Student: The target is UPF0102 protein F2833_01725, with this sequence: MQRKNKQQLGAFGEELVAEYLINESAEIIERNWRIREGEIDIVALQPTGTFAFVEVKTRSSLSFGHPFEAINRVKAQRMQRLALGWLATHGCLGCEYQIDVAAVLVAIDGSHTIEYRANLL

The starting binder is this nanobody: QWQLVESGGGLVQAGGSLRLSCTASGFTLSDYLVGWYRQTAGNEREWVAFIFPAGTTNYADSVKGRFTISRDNAKNTVYLQMNSLKPEDTAVYYCAARGLKGGSGWTYWGQGTPVTVSS

Tutor: All the structures and changes in binding we discuss are computed predictions, not measurements.

Student: Numbering each chain sequentially, the first substitution is Asn58Leu in the binder's CDR2. Asn58 hydrogen-bonds to the target's Glu37. What happens?

Tutor: The variant scores far below the start and cannot be placed reliably on the target. Leucine is similar in size but cannot donate a hydrogen bond, so it probably leaves the glutamate's charge facing a greasy surface. The start remains our working design.

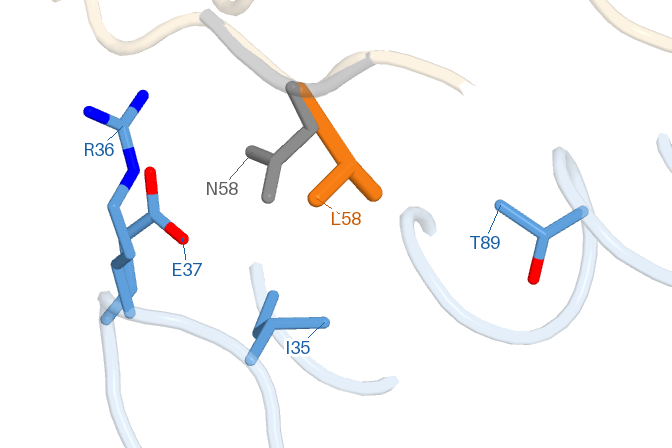
Asn58Leu laid onto the earlier pose, with the old side chain gray, the new one orange, and target Ile35, Arg36, Glu37 and Thr89 blue. Here and below, any dashes link polar atoms that lie close in one sampled model; the text counts only contacts that most of the models share.

Student: In CDR3, Thr107 rests against the target's Leu93. What about Thr107Met?

Tutor: The modelled interface deteriorates. Methionine keeps that contact and also reaches target Gly94, so the contacts alone don't explain the drop.

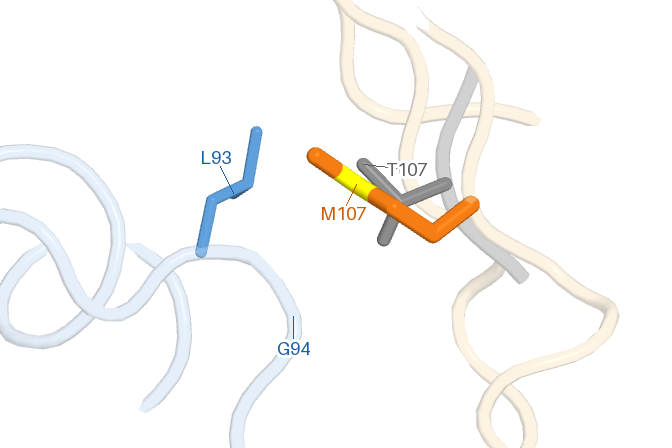
Thr107Met beside target Leu93 and Gly94.

Student: Phe50 in CDR2 covers Gly85, Ala88 and Thr89 on a target helix. How does Phe50Leu fare?

Tutor: It scores about level with the working design, so Phe50 stays. Leucine touches only Ala88 of the three, which suggests that a smaller hydrophobic side chain is enough here.

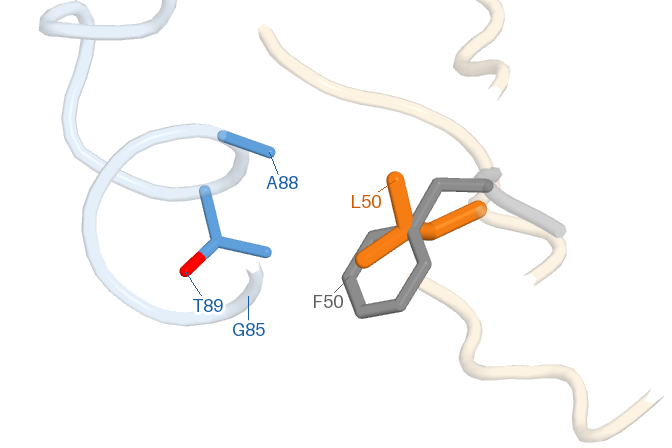
Phe50Leu with target Gly85, Ala88 and Thr89.

Student: Nearby, Phe52 lies against the target's Glu37 and Arg81. What does Phe52Trp do?

Tutor: It scores below the working design. Tryptophan keeps target Arg81 and gains Leu84, but loses Glu37. The larger ring may be unable to sit as phenylalanine does between the target's loop and helix.

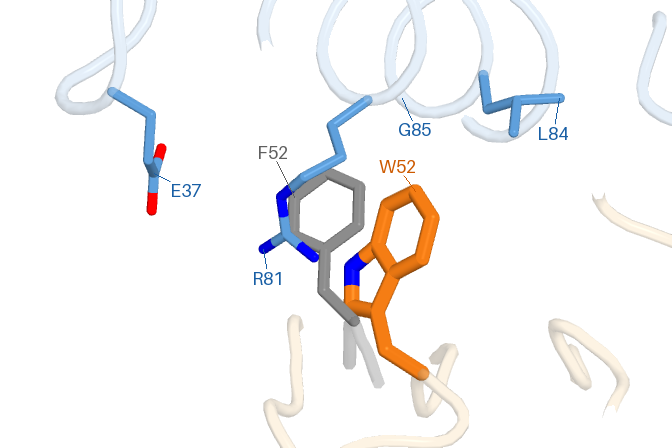
Phe52Trp among target Glu37, Arg81, Leu84 and Gly85.

Student: Leu100 in CDR3 contacts the target's Leu84. What comes of Leu100Ile?

Tutor: There is no real change, and leucine stays. Ile100 still meets Leu84 and adds a backbone hydrogen bond to target Gln80. Elsewhere, binder Phe52 reaches Leu84, and the backbone of binder Gly102 bonds to target Tyr97. A longer list of contacts need not mean stronger predicted binding.

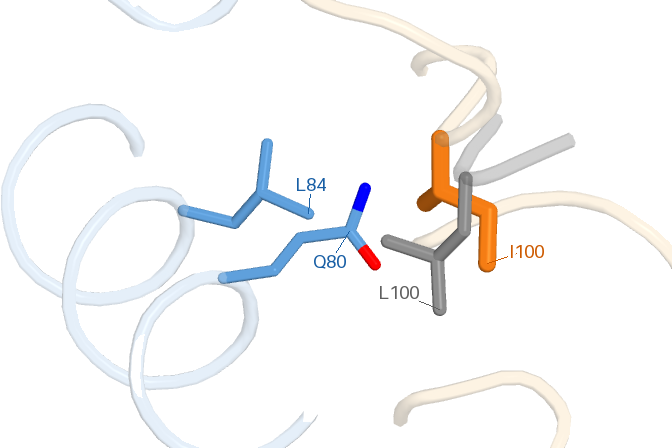
Leu100Ile with target Gln80 and Leu84.

Student: Ala96, at the base of CDR3, only grazes the target's Leu93. And Ala96Val?

Tutor: The modelled interface deteriorates sharply, leaving no dependable binding arrangement. So slight a contact explains little, but valine's branched side chain may crowd its surroundings and shift CDR3.

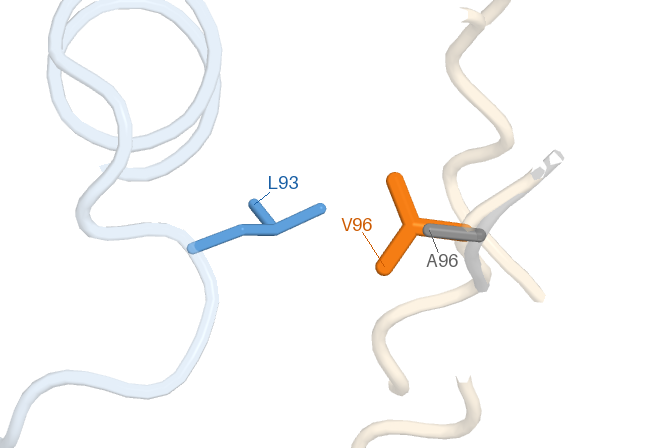
Ala96Val near target Leu93.

Student: Leu33 in CDR1 sits against the target's Leu84. How does Leu33Asn compare?

Tutor: It scores far below the working design, and its position on the target is uncertain. A polar amide is probably a poor replacement in a contact between two leucines, since it would give up water without gaining a partner.

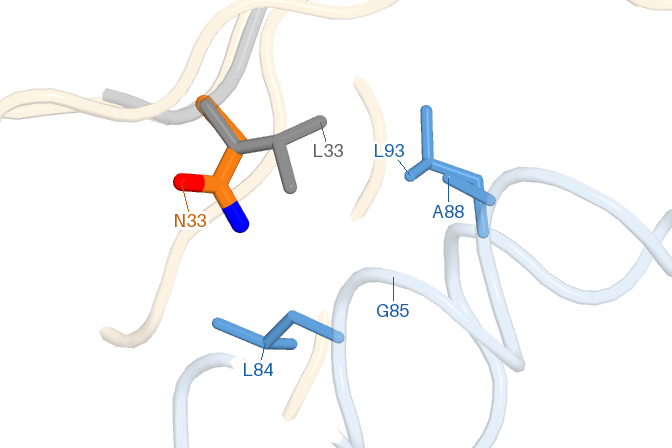
Leu33Asn superimposed on the earlier pose, with target Leu84, Gly85, Ala88 and Leu93.

Student: Back to binder Leu100 and its contact with target Leu84. What about Leu100Tyr?

Tutor: The modelled interface improves, and this variant becomes the working design. Tyr100 lies along Gln80, Arg81 and Leu84 of the target helix, with a backbone hydrogen bond to Gln80. Binder Thr56 also gains a hydrogen bond to target Glu37. Isoleucine makes the Gln80 bond without benefit, so the ring's broader coverage of the helix is the likelier cause.

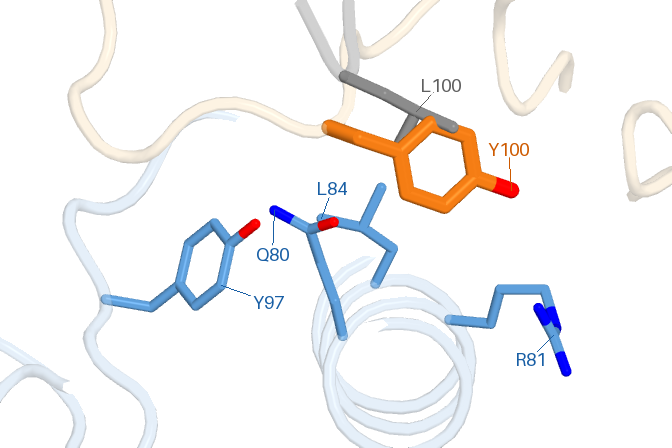
Leu100Tyr with target Gln80, Arg81, Leu84 and Tyr97.

Student: With Tyr100 in place, binder Phe52 touches the target's Ile35, Glu37 and Arg81. What does Phe52Asn give?

Tutor: A variant that scores far below the working design, with no trustworthy placement. The ring presumably covers Ile35 and the hydrocarbon stems of the two charged residues, which a short polar side chain cannot do.

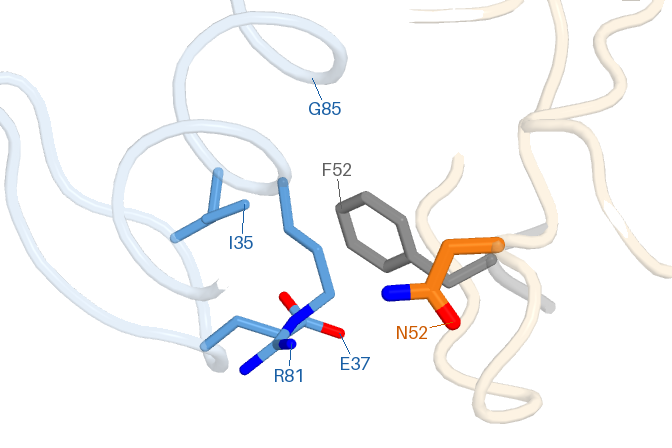
Phe52Asn laid onto the earlier pose, near target Ile35, Glu37 and Arg81.

Student: And Phe52Leu, facing those same three target residues?

Tutor: Again the modelled interface deteriorates severely, and the pose is unresolved. Hydrophobicity alone seems insufficient. Since tryptophan also falls short, the site appears to suit a flat ring of phenylalanine's size.

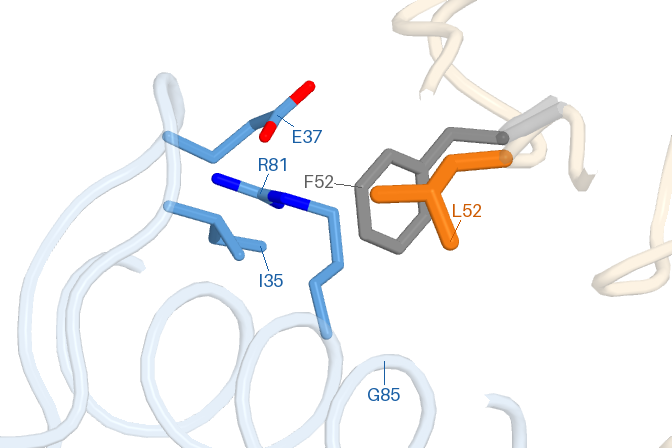
Phe52Leu overlaid on the earlier pose, near target Ile35, Glu37 and Arg81.

Student: Binder Leu33 now contacts both Leu84 and Ala88 on the target. What happens with Leu33Ser?

Tutor: It scores far below the working design and finds no clear way to dock. Serine is small and polar, so it likely leaves this hydrophobic face of the helix poorly covered.

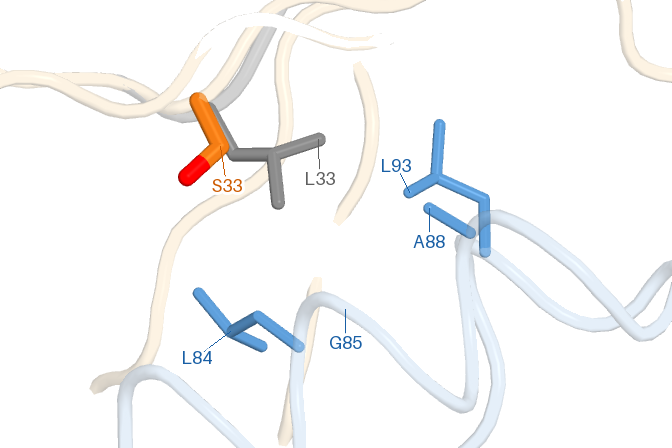
Leu33Ser laid onto the earlier pose, facing target Leu84, Gly85, Ala88 and Leu93.

Student: What if that same leucine is replaced through Leu33Pro?

Tutor: The deterioration is again large, with no reliable model of the complex. Proline lacks leucine's reach and constrains the backbone, which may distort CDR1. Together, the three substitutions suggest a need for a nonpolar side chain that extends to the helix.

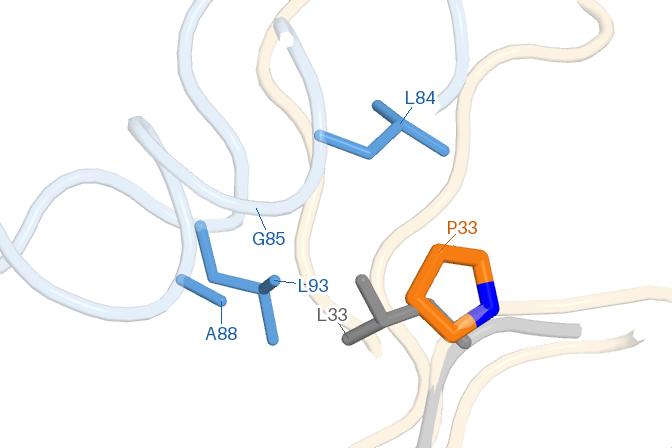
Leu33Pro superimposed on the earlier pose, facing target Leu84, Gly85, Ala88 and Leu93.

Student: Arg98 in CDR3 touches the target's Leu84, Leu93 and Tyr97, and hydrogen-bonds to the target backbone at Leu93 and Cys95. How does Arg98Ser do?

Tutor: This variant scores far below the working design, and no convincing pose emerges. Serine is probably too short either to lie along the hydrophobic residues or to reach the loop's backbone.

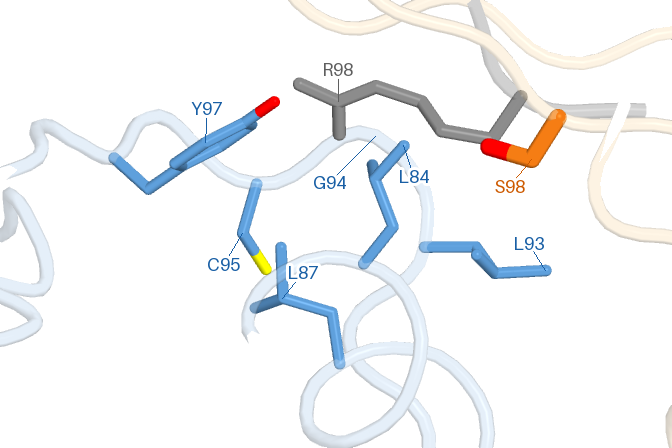
Arg98Ser with target Leu84, Leu93, Cys95 and Tyr97.

Student: Arg98Lys puts another positive side chain among those same partners. What is the result?

Tutor: The modelled interface deteriorates badly here too, and the placement is doubtful. Charge alone apparently isn't enough. Arginine's flat guanidinium group can donate hydrogen bonds to several backbone carbonyls at once, in a geometry that lysine's single amine may not match.

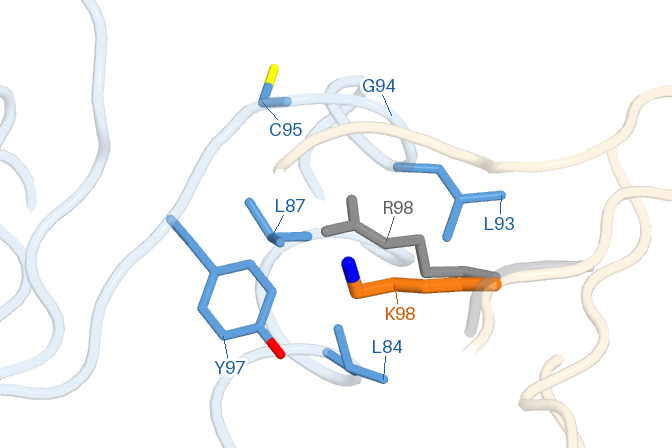
Arg98Lys laid onto the earlier pose, with target Leu84, Leu93, Cys95 and Tyr97.

Student: Returning to binder Ala96 and its faint contact with target Leu93, what about Ala96Glu?

Tutor: It scores far below the working design, without a credible docked arrangement. As with valine, extra bulk may be the trouble, here compounded by a charge near a leucine.

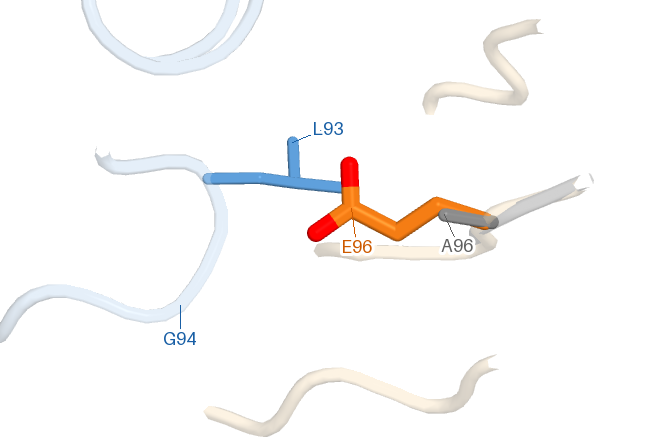
Ala96Glu overlaid on the earlier pose, beside target Leu93 and Gly94.

Student: Binder Tyr100 spans the target's Gln80, Arg81 and Leu84. What does Tyr100Phe change?

Tutor: The two score about the same, and tyrosine is kept. Phenylalanine holds those contacts and the backbone hydrogen bond to Gln80, adding another to target Tyr97. That points to the ring as the useful part, with the hydroxyl dispensable.

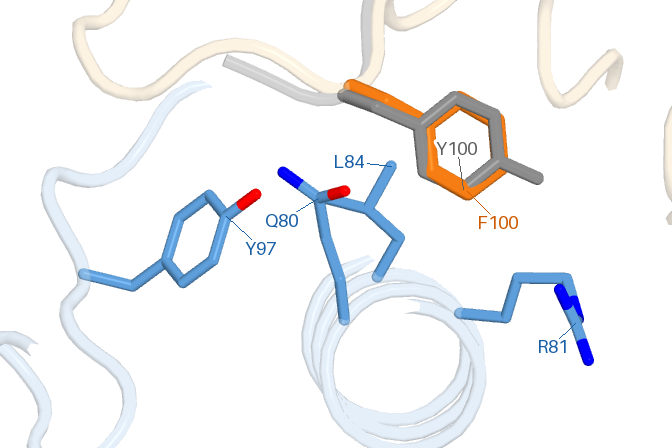
Tyr100Phe with target Gln80, Arg81, Leu84 and Tyr97.

Student: Ala96Gly changes the binder alanine that just brushes target Leu93. How does it compare?

Tutor: It scores above the working design and is carried forward alongside Tyr100. Gly96 still hardly meets Leu93, so direct contacts don't account for the gain. Removing the methyl may give CDR3 room or flexibility to settle, which would fit the losses with valine and glutamate.

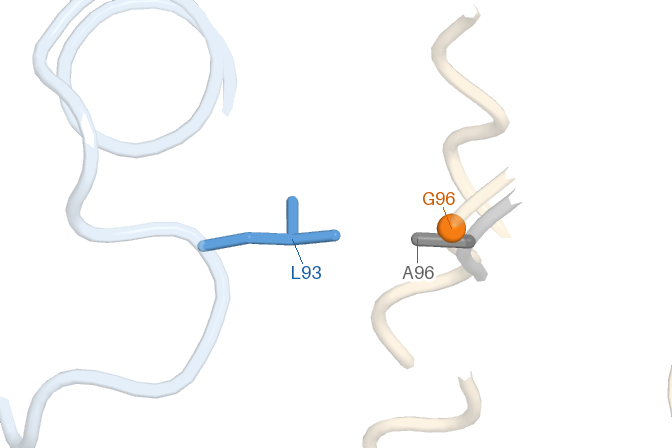
Ala96Gly near target Leu93.

Student: With Gly96 and Tyr100 in the binder, Phe52 still contacts the target's Ile35, Glu37 and Arg81. What does Phe52Leu do in this setting?

Tutor: The modelled interface deteriorates, so Phe52 stays. Leucine only skims those three residues, and two neighboring hydrogen bonds disappear: from the backbone of binder Thr57 to target Arg36, and from binder Asn58 to target Glu37. The ring probably helps seat CDR2 against that target loop.

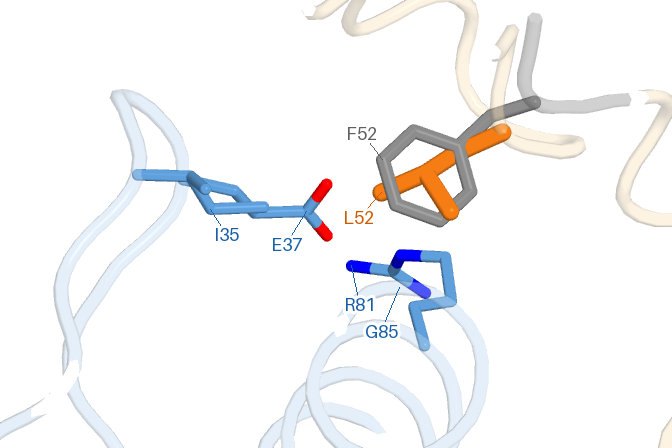
Phe52Leu among target Ile35, Glu37, Arg81 and Gly85.

Student: Which design is best overall?

Tutor: Ala96Gly + Leu100Tyr, which scores far above the start, though its predicted interface is only moderately confident. Its sequence is: QWQLVESGGGLVQAGGSLRLSCTASGFTLSDYLVGWYRQTAGNEREWVAFIFPAGTTNYADSVKGRFTISRDNAKNTVYLQMNSLKPEDTAVYYCGARGYKGGSGWTYWGQGTPVTVSS

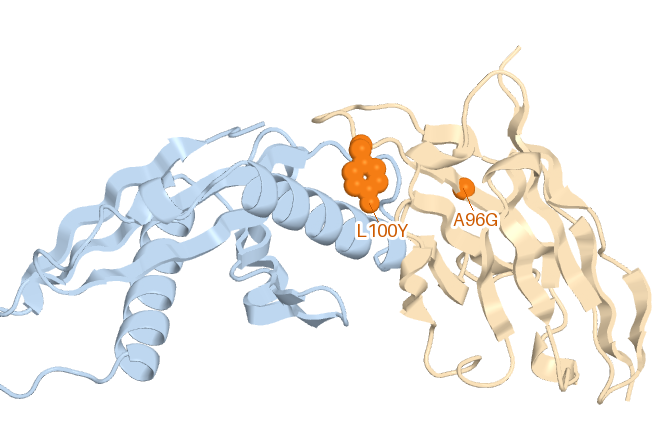
The whole final complex, with the target pale blue, the binder pale orange, and Ala96Gly + Leu100Tyr as orange spheres.

Student: So what does this target want from a binder?

Tutor: The predictions favor nonpolar cover for the target helix around Leu84 and Ala88. On the binder, that means leucine at 33, an aromatic ring at 100, either tyrosine or phenylalanine, and phenylalanine or leucine at 50. Framework residues Tyr37 and Trp47 also meet this helix, though no variant tests them.

The flanking target loops appear to need particular partners. Around target Glu37, the models prefer binder Phe52 for packing and Asn58 for hydrogen bonding. At the backbone of target Leu93 and Cys95, they prefer binder Arg98, and nearby binder position 96 does best as glycine.

The same predictions argue against polar residues or proline at binder position 33, a larger or smaller side chain at 52, leucine at 58, added bulk at 96, serine or even lysine at 98, and methionine at 107.